The target is a gamma-glutamylcyclotransferase AIG2-like domain-containing protein from Cytophagales, shown here as what may be one domain of the full protein: MSPYLFAYGFLKRKYHGNEKTRTPPFEHRYVSSGTLPGEIYRVDVFPGVIYEVNSKELVHGEIFELLAPEESFRILDRYENALPLVQLDPDYERRLRPIKTDQGILECWVYEYLKPVNPATKINSGSF
The binder is a 64-residue minibinder, and its starting sequence is: MTYEELEAIVRAKTAELEALSAILISGKGLSEEEWEDKLSEYFSVAESYTRAEKILYNELFVNR

A model of the two together, with the target as the first chain:
């Protein structure tokens, strides 16, 4: 099981300890920045990514090593699907994807958005 | 609290969440700090909605 998480939204360091975003604590070590081939959208108040192996676009994010992966994923799975008007089906699911870094490729868990997106909410810069 | 009062609370909180979501998605005219303050308000209403919905569910399906 990979201990690496690719964060592109409220789990990035900017939001660590931020009570306004309700970003949960999780035991981690910062690894580096990285990129995922794909697109990033605004989905209600959260960002969501769609991975595409052949995408010309890149999603920019941060890689964390999870020091207690089982407990951290339990917390993070709940956080990523905590929208109060969310349907019974989960809106996000984590999947292993190749993340490019200056030191090579790391396989990281990425919370990927599962529902249709509104093209008008695309974040053209690739960064939330 | 009556069922009707509880249902009205849940409906009002739903409307609040929808209005806050529209402001947050737009972001128009908000500084980063103002946007984060609105997001905090959204989550506070969401927490209150979740509590009210649990109480309503118990009145409908547990305590019938």
């Amino acid at each position: 099981m990979s201990p690496y998480l690719f964060a592109y939204g409220f789990l990035k360091r900017k939001y660590h300890g931020n009570e306004k975003t309700r970003t949960p604590p999780f035991e981690h070590r910062y690894v580096s920045s990285g990129t995922l081939p794909g697109e990033i959208y605004r989905v209600d108040v959260f960002p969501g990514v769609i991975y595409e192996v052949n995408s010309k676009e890149l999603v920019h994010g941060e890689i964390f090593e999870l020091l207690a992966p089982e407990e951290s994923f339990r917390i993070l799975d709940r956080y990523e699907n905590a929208l109060p008007l969310v349907q019974l089906d989960p809106d996000y699911e984590r999947r292993l994807r190749p993340i490019k870094t200056d030191q090579g490729i790391l396989e990281c868990w990425v919370y990927e958005y599962l529902k249709p997106v509104n093209p008008a909410t695309k974040i053209n810069s690739g960064s939330f | 609290m009556t069922y009707e009062e509880l249902e009205a609370i849940v409906r009002a909180k739903t409307a609040e969440l929808e209005a806050l979501s529209a402001i947050l998605i737009s972001g128009k005219g908000l500084s980063e700090e103002e946007w984060e303050d609105k997001l905090s308000e959204y989550f506070s209403v969401a927490e209150s909605y979740t509590r009210a919905e649990k109480i309503l569910y118990n009145e409908l399906f547990v305590n019938r």
Nothing here has been measured in a lab: the structures are computed, and each effect is called by how convincing a structure prediction model finds the interface.

The first variant carries three mutations in the binder's second helix: E to D at position 33, L to F at position 39 and S to N at position 40. Together they are computed to be unfavorable, so the starting design remains the best so far. There, L39 rests against the target's F10, T21 and V45. S40 touches the target's K20 and hydrogen-bonds to R22 through both backbone and side chain, while E33 only grazes K20. In the variant the model cannot place the binder reliably, and these contacts go. Phenylalanine may be too bulky where leucine fits, though the three mutations are not separated.

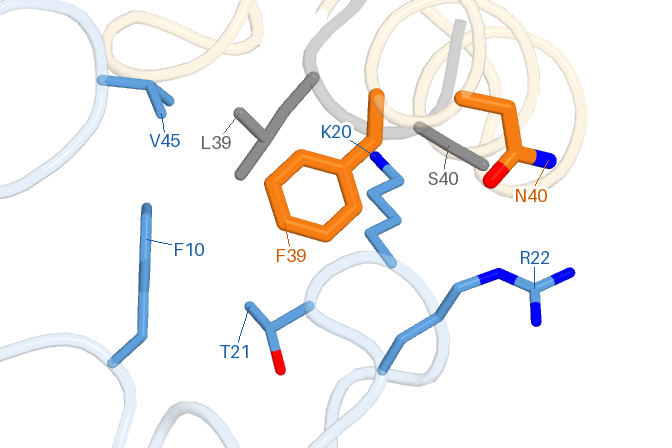
Close-up of L to F at position 39 and S to N at position 40, with the old side chains gray, the new ones orange and the target's F10, K20, T21, R22 and V45 blue. Throughout, dashed lines are the polar contacts of just the one model drawn; the text goes by what most predictions agree on, which may be fewer bonds.

The next variant combines I to D at position 25 in helix 1 with E to P at position 33, E to D at position 36 and F to H at position 43 in helix 2. It too is computed to be unfavorable, and nothing is carried forward. In the best design so far, I25 lies against the target's D44, E36 hydrogen-bonds to N18 and touches K20, and F43 nestles among T21, R22 and F46. The variant has no dependable pose. One likely problem is D25, which would bring a negative charge towards the target's own negative D44.

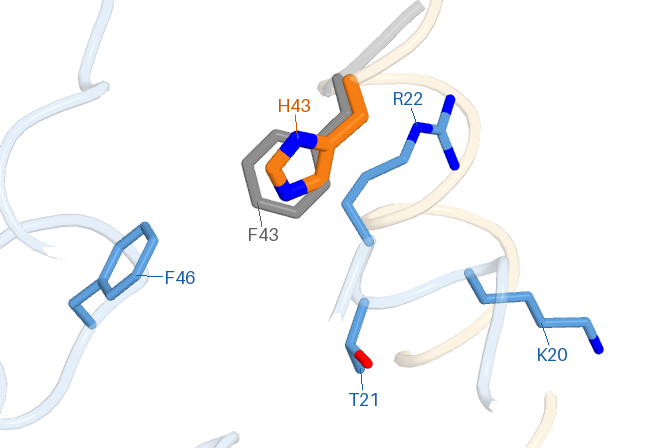
Close-up of F to H at position 43, laid onto the earlier design's pose, near the target's K20, T21, R22 and F46.

Now come E to V at position 36, S to D at position 40 and R to Y at position 51. The variant is computed to be highly favorable, and all three mutations join the best design so far. V36 keeps its contact with the target's K20 but gives up the hydrogen bond to N18. D40 still touches K20 and now forms a salt bridge with R22, a plausible source of gain because the charges are opposite. Position 51, in helix 3, has no steady contact before or after. The binder also shifts on the target, bringing Y42 to F46, F43 to L85 and Y57 to V86, so no single mutation can take the credit.

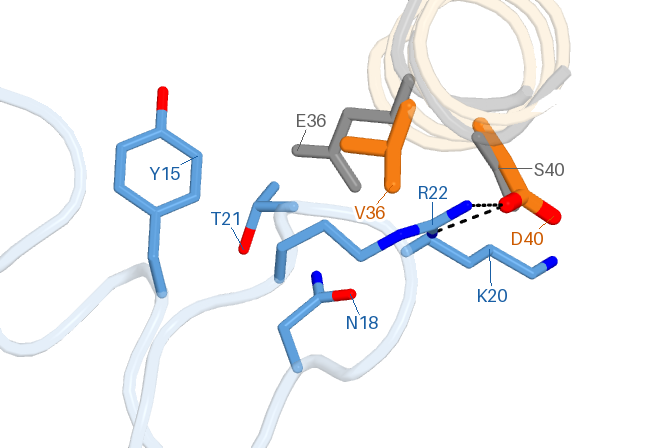
Close-up of E to V at position 36 and S to D at position 40, with the target's Y15, N18, K20, T21 and R22.

From that design, the following variant makes E to Q at position 32, V to A at position 36 and N to L at position 58. The modelled interaction gets much weaker, and the best design so far stands. Before the change, E32 pairs its charge with the target's K14, V36 covers K20, and N58, in helix 3, hydrogen-bonds to the backbone of V86 and L88 while touching Q87. Afterwards no trustworthy pose remains. Leucine's side chain cannot hydrogen-bond, which may cost the N58 anchor, but the other two mutations could also contribute.

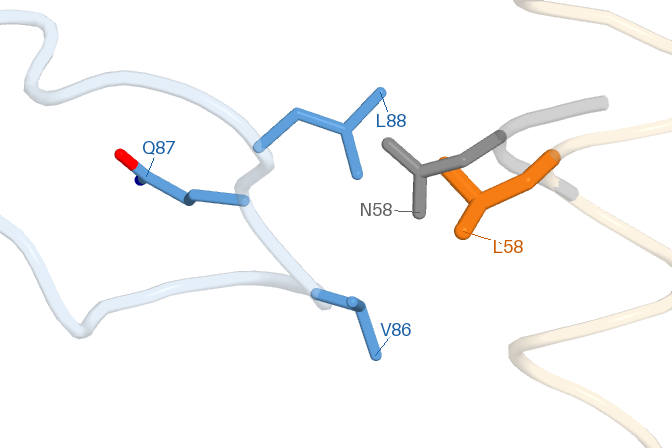
Close-up of N to L at position 58, beside the target's V86, Q87 and L88.

Another variant changes four contact residues: I to W at position 25, L to Y at position 39, Y to L at position 49 and N to Y at position 58. It is computed to be strongly unfavorable and is set aside. I25 had been touching the target's R42 and D44, L39 its F10, T21 and V45, and Y49 its V86, while N58 held the backbone of V86 and L88. The model no longer finds a reliable arrangement. As with phenylalanine earlier, a large ring at position 39 may simply take too much room.

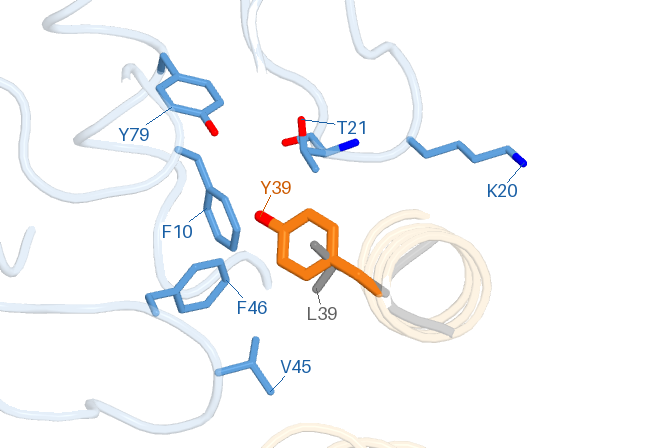
Close-up of L to Y at position 39, laid onto the earlier design's pose, with the target's F10, K20, T21, V45, F46 and Y79.

The next set is E to Y at position 32, F to W at position 43 and I to W at position 55. The modelled interaction gets far weaker, leaving the best design so far unchanged. E32 had its salt bridge with the target's K14, and F43 sat among T21, R22, F46 and L85; I55 made only slight contact with L88. No clear pose survives. Tryptophan's larger ring system may overfill the space around position 43, though losing the charge at position 32 is an equally open explanation.

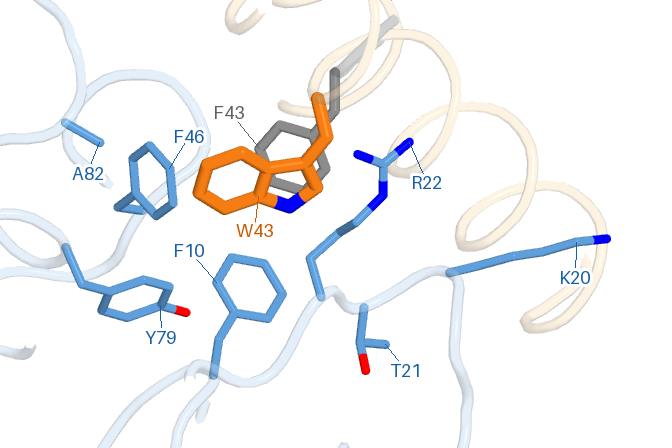
Close-up of F to W at position 43, with the target's F10, K20, T21, R22, F46, Y79 and A82.

Here the mutations are I to V at position 25, A to L at position 46, Y to F at position 49 and N to G at position 63. The computed effect is neutral, and none is adopted. V25 keeps the target's R42 but loses D44, L46 adds L83 to its contact with L85, and F49 moves from V86 to L85. N58 trades one backbone hydrogen bond, from V86 to L85, while Y42 loses F46 and F43 loses L85. Position 63 touches nothing steadily. The gains and losses plausibly offset each other.

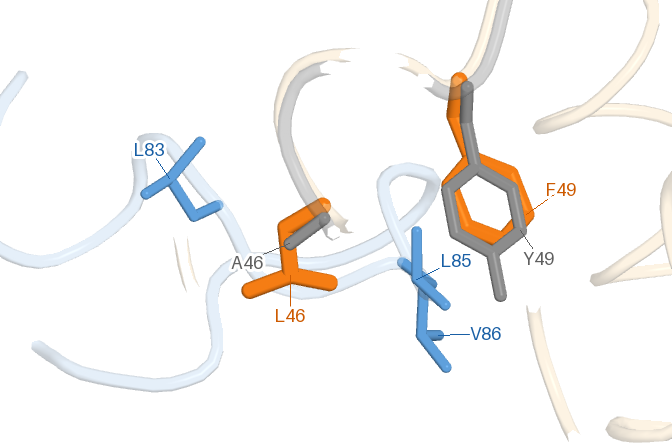
Close-up of A to L at position 46 and Y to F at position 49, near the target's L83, L85 and V86.

This variant puts L to F at position 17 and E to R at position 18 in helix 1, and D to E at position 40 in helix 2. It is computed to be very unfavorable, so D40 stays. L17 had only a faint contact with the target's V86 and E18 had none, whereas D40 touched K20 and paired with R22. The pose is lost. Glutamate keeps the negative charge, so its extra length may be what fits poorly, but the bundle cannot prove it.

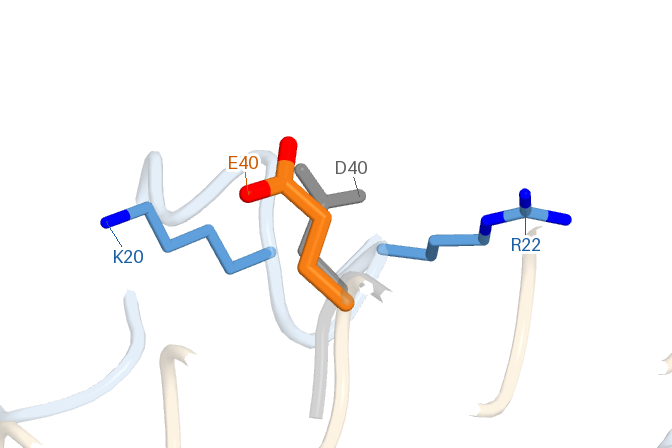
Close-up of D to E at position 40, facing the target's K20 and R22.

Four mutations follow: L to M at position 39, F to Y at position 43, S to N at position 44 and V to L at position 62. Together they are computed to be favorable, and all four enter the best design so far. M39 keeps the target's F10 and V45, exchanging T21 for F46. Y43 retains every contact of F43 and adds a hydrogen bond to the backbone of T21. N44 now hydrogen-bonds to R22, and L62 still covers Q87. Elsewhere Y42 reaches L85, Y51 reaches L88, and R64 forms a salt bridge with D89. The added polar groups at 43 and 44 probably help, though their shares are unknown.

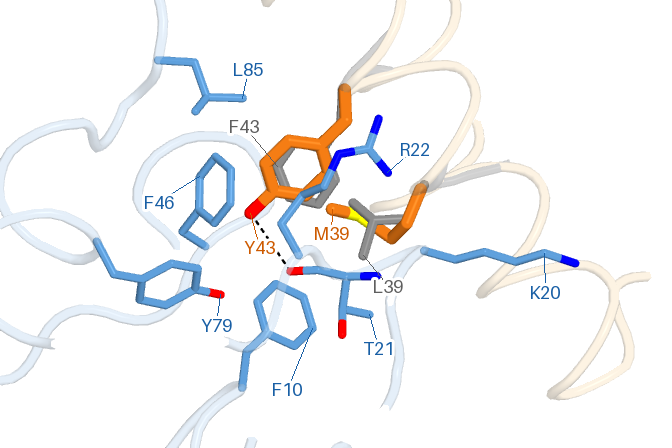
Close-up of F to Y at position 43 and L to M at position 39, with the target's F10, K20, T21, R22, F46, Y79 and L85.

The next variant has E to K at position 16, V to Y at position 36, Y to L at position 43 and L to V at position 62. The modelled interaction gets weaker, and no mutation is kept. Y36 actually gains the target's Y15, N18 and T21 alongside K20. But L43 loses both the hydrogen bond to T21 and the contact with L85, and the salt bridges from E32 to K14 and R64 to D89 disappear, as does Y42's contact with L85. Leucine has no hydroxyl to replace tyrosine's, a likely part of the cost.

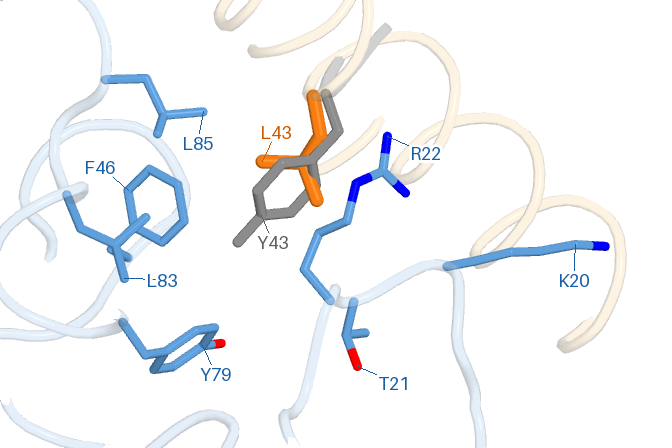
Close-up of Y to L at position 43, with the target's K20, T21, R22, F46, Y79, L83 and L85.

Three polar or charged positions change next: S to I at position 21, K to E at position 54 and R to N at position 64. The result is computed to be strongly unfavorable, and the best design so far is retained. S21 had hydrogen-bonded to the target's D44, K54 had rested on L88, and R64 had paired with D89 despite having the positive K115 nearby. None of this survives in a dependable pose. Isoleucine cannot hydrogen-bond to D44 through its side chain, which may be one cause among three.

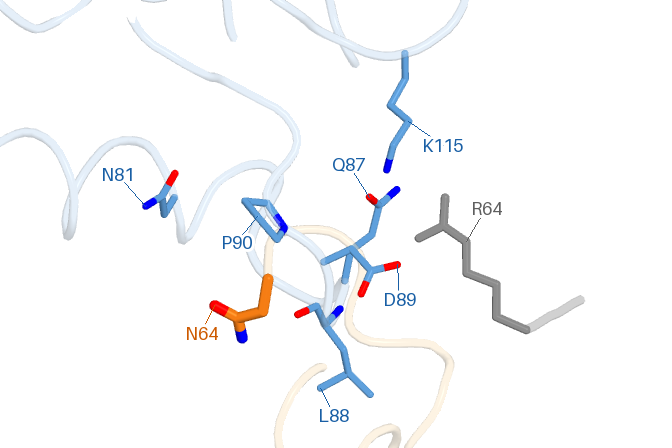
Close-up of R to N at position 64, laid onto the earlier design's pose, with the target's N81, Q87, L88, D89, P90 and K115.

Next are V to L at position 36, D to N at position 37, L to F at position 62 and R to K at position 64. This combination is computed to be about neutral, so the best design so far does not change. L36 adds the target's Y15 to K20. N37 replaces a salt bridge with K20 by a hydrogen bond, F62 stays on Q87, and K64 hardly reaches D89. Y51 also loses L88. The extra contact at position 36 may balance the weakened charge pairs.

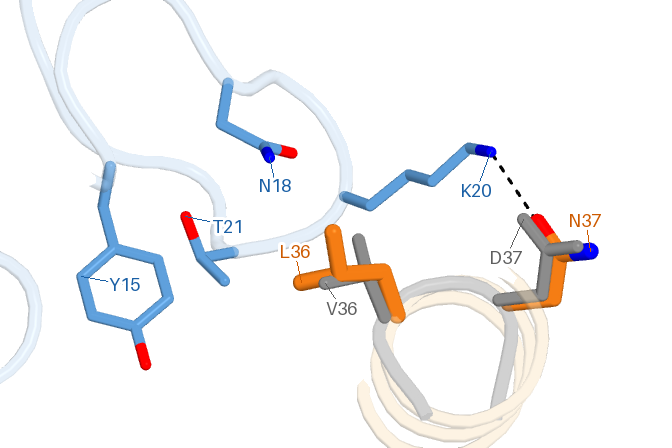
Close-up of V to L at position 36 and D to N at position 37, with the target's Y15, N18, K20 and T21.

E to K at position 16 and V to Y at position 36 now return, joined by E to R at position 18 and A to E at position 52. This variant is computed to be favorable, and all four mutations are carried forward. Y36 again spans the target's Y15, N18, K20 and T21, this time with Y43 and L62 intact. M39 regains T21, and R64 switches its salt bridge from D89 to D91, though E32 loses K14. Positions 16, 18 and 52 have no steady contacts. Tyrosine's larger side chain probably helps by covering more of the target, but the contacts cannot rule out a role for the other three.

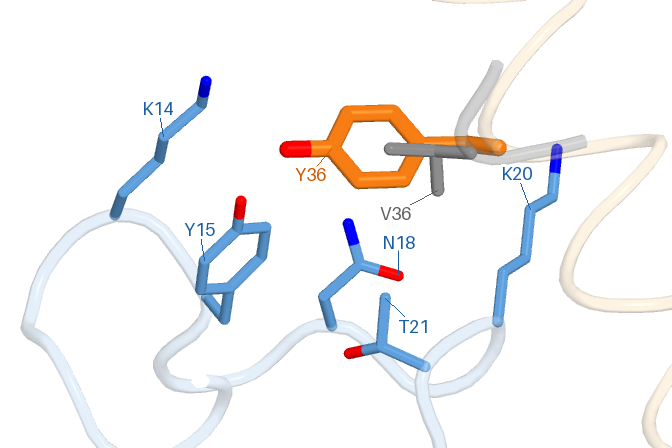
Close-up of V to Y at position 36, among the target's K14, Y15, N18, K20 and T21.

The following variant makes S to H at position 21, E to K at position 33, Y to H at position 36 and A to K at position 46. The modelled interaction becomes much weaker, and all four are dropped. Lost with the pose are S21's hydrogen bond to the target's D44, Y36's broad contact with Y15, N18, K20 and T21, and A46's contact with L85. Position 33 had no steady partner. Histidine is smaller and more polar than tyrosine, so it may cover this patch less well.

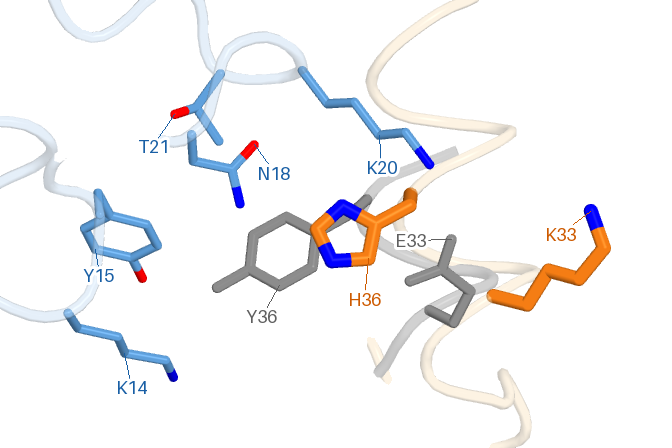
Close-up of Y to H at position 36 and E to K at position 33, laid onto the earlier design's pose, with the target's K14, Y15, N18, K20 and T21.

Next come D to N at position 37, D to Q at position 40, Y to F at position 43 and K to I at position 54. Together they are computed to be highly unfavorable, and the best design so far stays. The binder shifts: N37 barely meets the target's K20, Q40 gains a hydrogen bond to K20's backbone but loses the salt bridge with R22, and F43 loses its hydrogen bond to T21. I54 leaves V86 and L88 for P84, while Y36 keeps only K20. New contacts from S21 and I25 to D44, and from I25 to T121, do not compensate. Removing two negative charges facing K20 and R22 is a likely contributor.

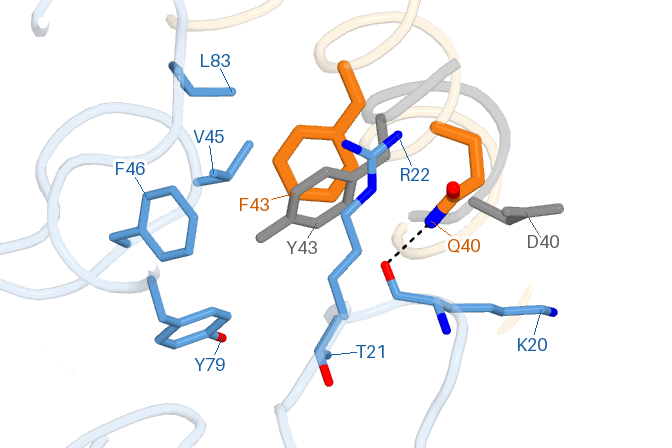
Close-up of Y to F at position 43 and D to Q at position 40, with the target's K20, T21, R22, V45, F46, Y79 and L83.

This variant places S to R at position 21, L to Q at position 24 and L to E at position 62. It is computed to be very unfavorable, and nothing is adopted. S21 had hydrogen-bonded to the target's D44, L24 had covered V45, and L62 had covered Q87; no reliable pose replaces them. Polar glutamine is probably a poor match for the greasy V45, although the three effects remain tangled.

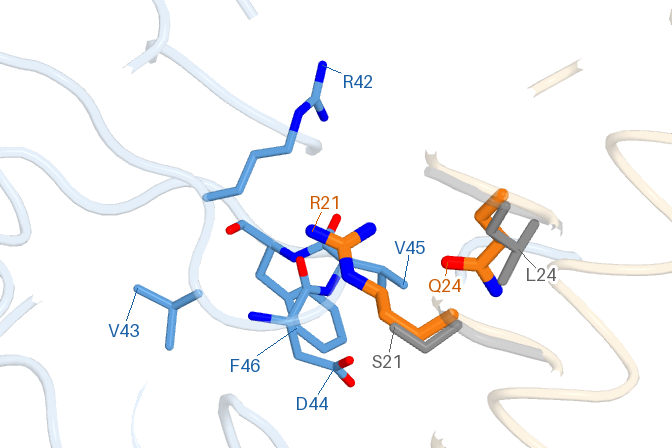
Close-up of S to R at position 21 and L to Q at position 24, laid onto the earlier design's pose, with the target's R42, V43, D44, V45 and F46.

The next mutations are Y to H at position 42, A to R at position 46 and K to R at position 54. The modelled interaction gets far weaker, so the best design so far remains. H42 keeps the hydrogen bond to the target's D44 and the contact with V45, but loses F46 and L85. R46 gains F46, L83 and P84 while giving up L85, and R54 only grazes P84 and Q87 instead of resting on V86 and L88. Y43 loses L85, and both Y49 and Y57 lose V86. Histidine's smaller ring may explain part of the loss at position 42.

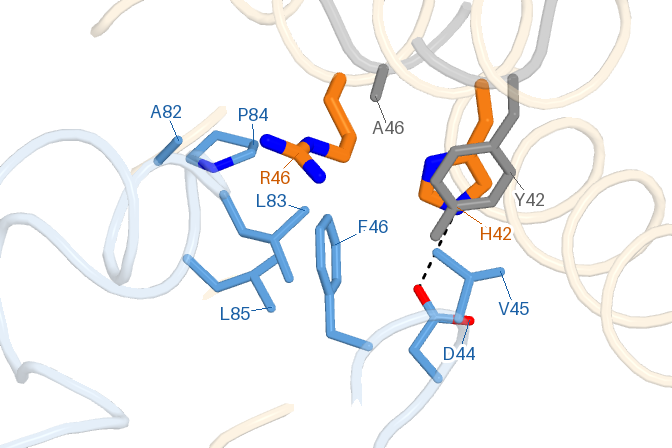
Close-up of Y to H at position 42 and A to R at position 46, with the target's D44, V45, F46, A82, L83, P84 and L85.

The best design overall is the one that gained K16, Y36, R18 and E52 on top of the earlier accepted mutations, and it is predicted to be far better than the start: MTYEELEAIVRAKTAKLRALSAILISGKGLSEEEWYDKMDEYYNVAESYTYEEKILYNELFLNR

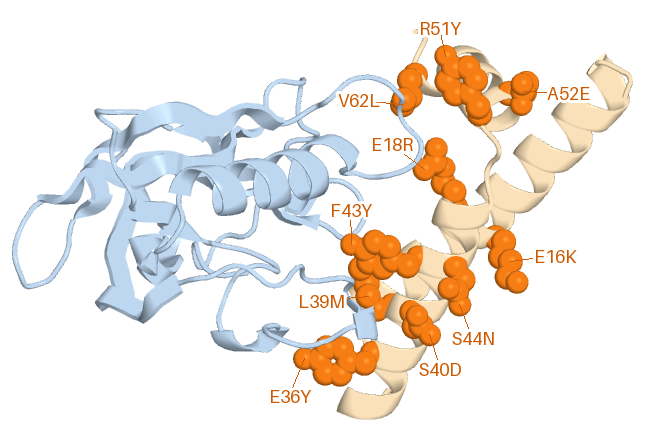
The whole final complex, with the target pale blue, the binder pale orange and the side chains that differ from the start shown as orange spheres.

For this target, the predictions favor a second helix that mixes greasy contact with matched charge. Position 36 does best with a broad tyrosine over Y15, N18, K20 and T21; alanine and histidine appear only in failed combinations. Position 39 favors a flexible, greasy side chain such as methionine or leucine over a large ring. D37 and D40 answer the positive K20 and R22, and at position 40 neither glutamate nor glutamine appears in a successful variant. Y42 and Y43 pair ring contact with hydrogen bonds, to D44 and to the backbone of T21, while N44 adds one to R22.

Around this core, S21 hydrogen-bonds to D44, L24 covers V45, and N58 holds the backbone of V86 and L88. K54 rests on V86 and L88, and L62 on Q87. Every replacement tried at 21, 24, 54 and 58 came in an unfavorable bundle, so keeping these residues is the cautious choice. Avoid negative charge beside D44, polar groups against V45, and oversized rings at 39 or 43. Because the mutations were tested in groups, these remain predicted preferences rather than proven rules.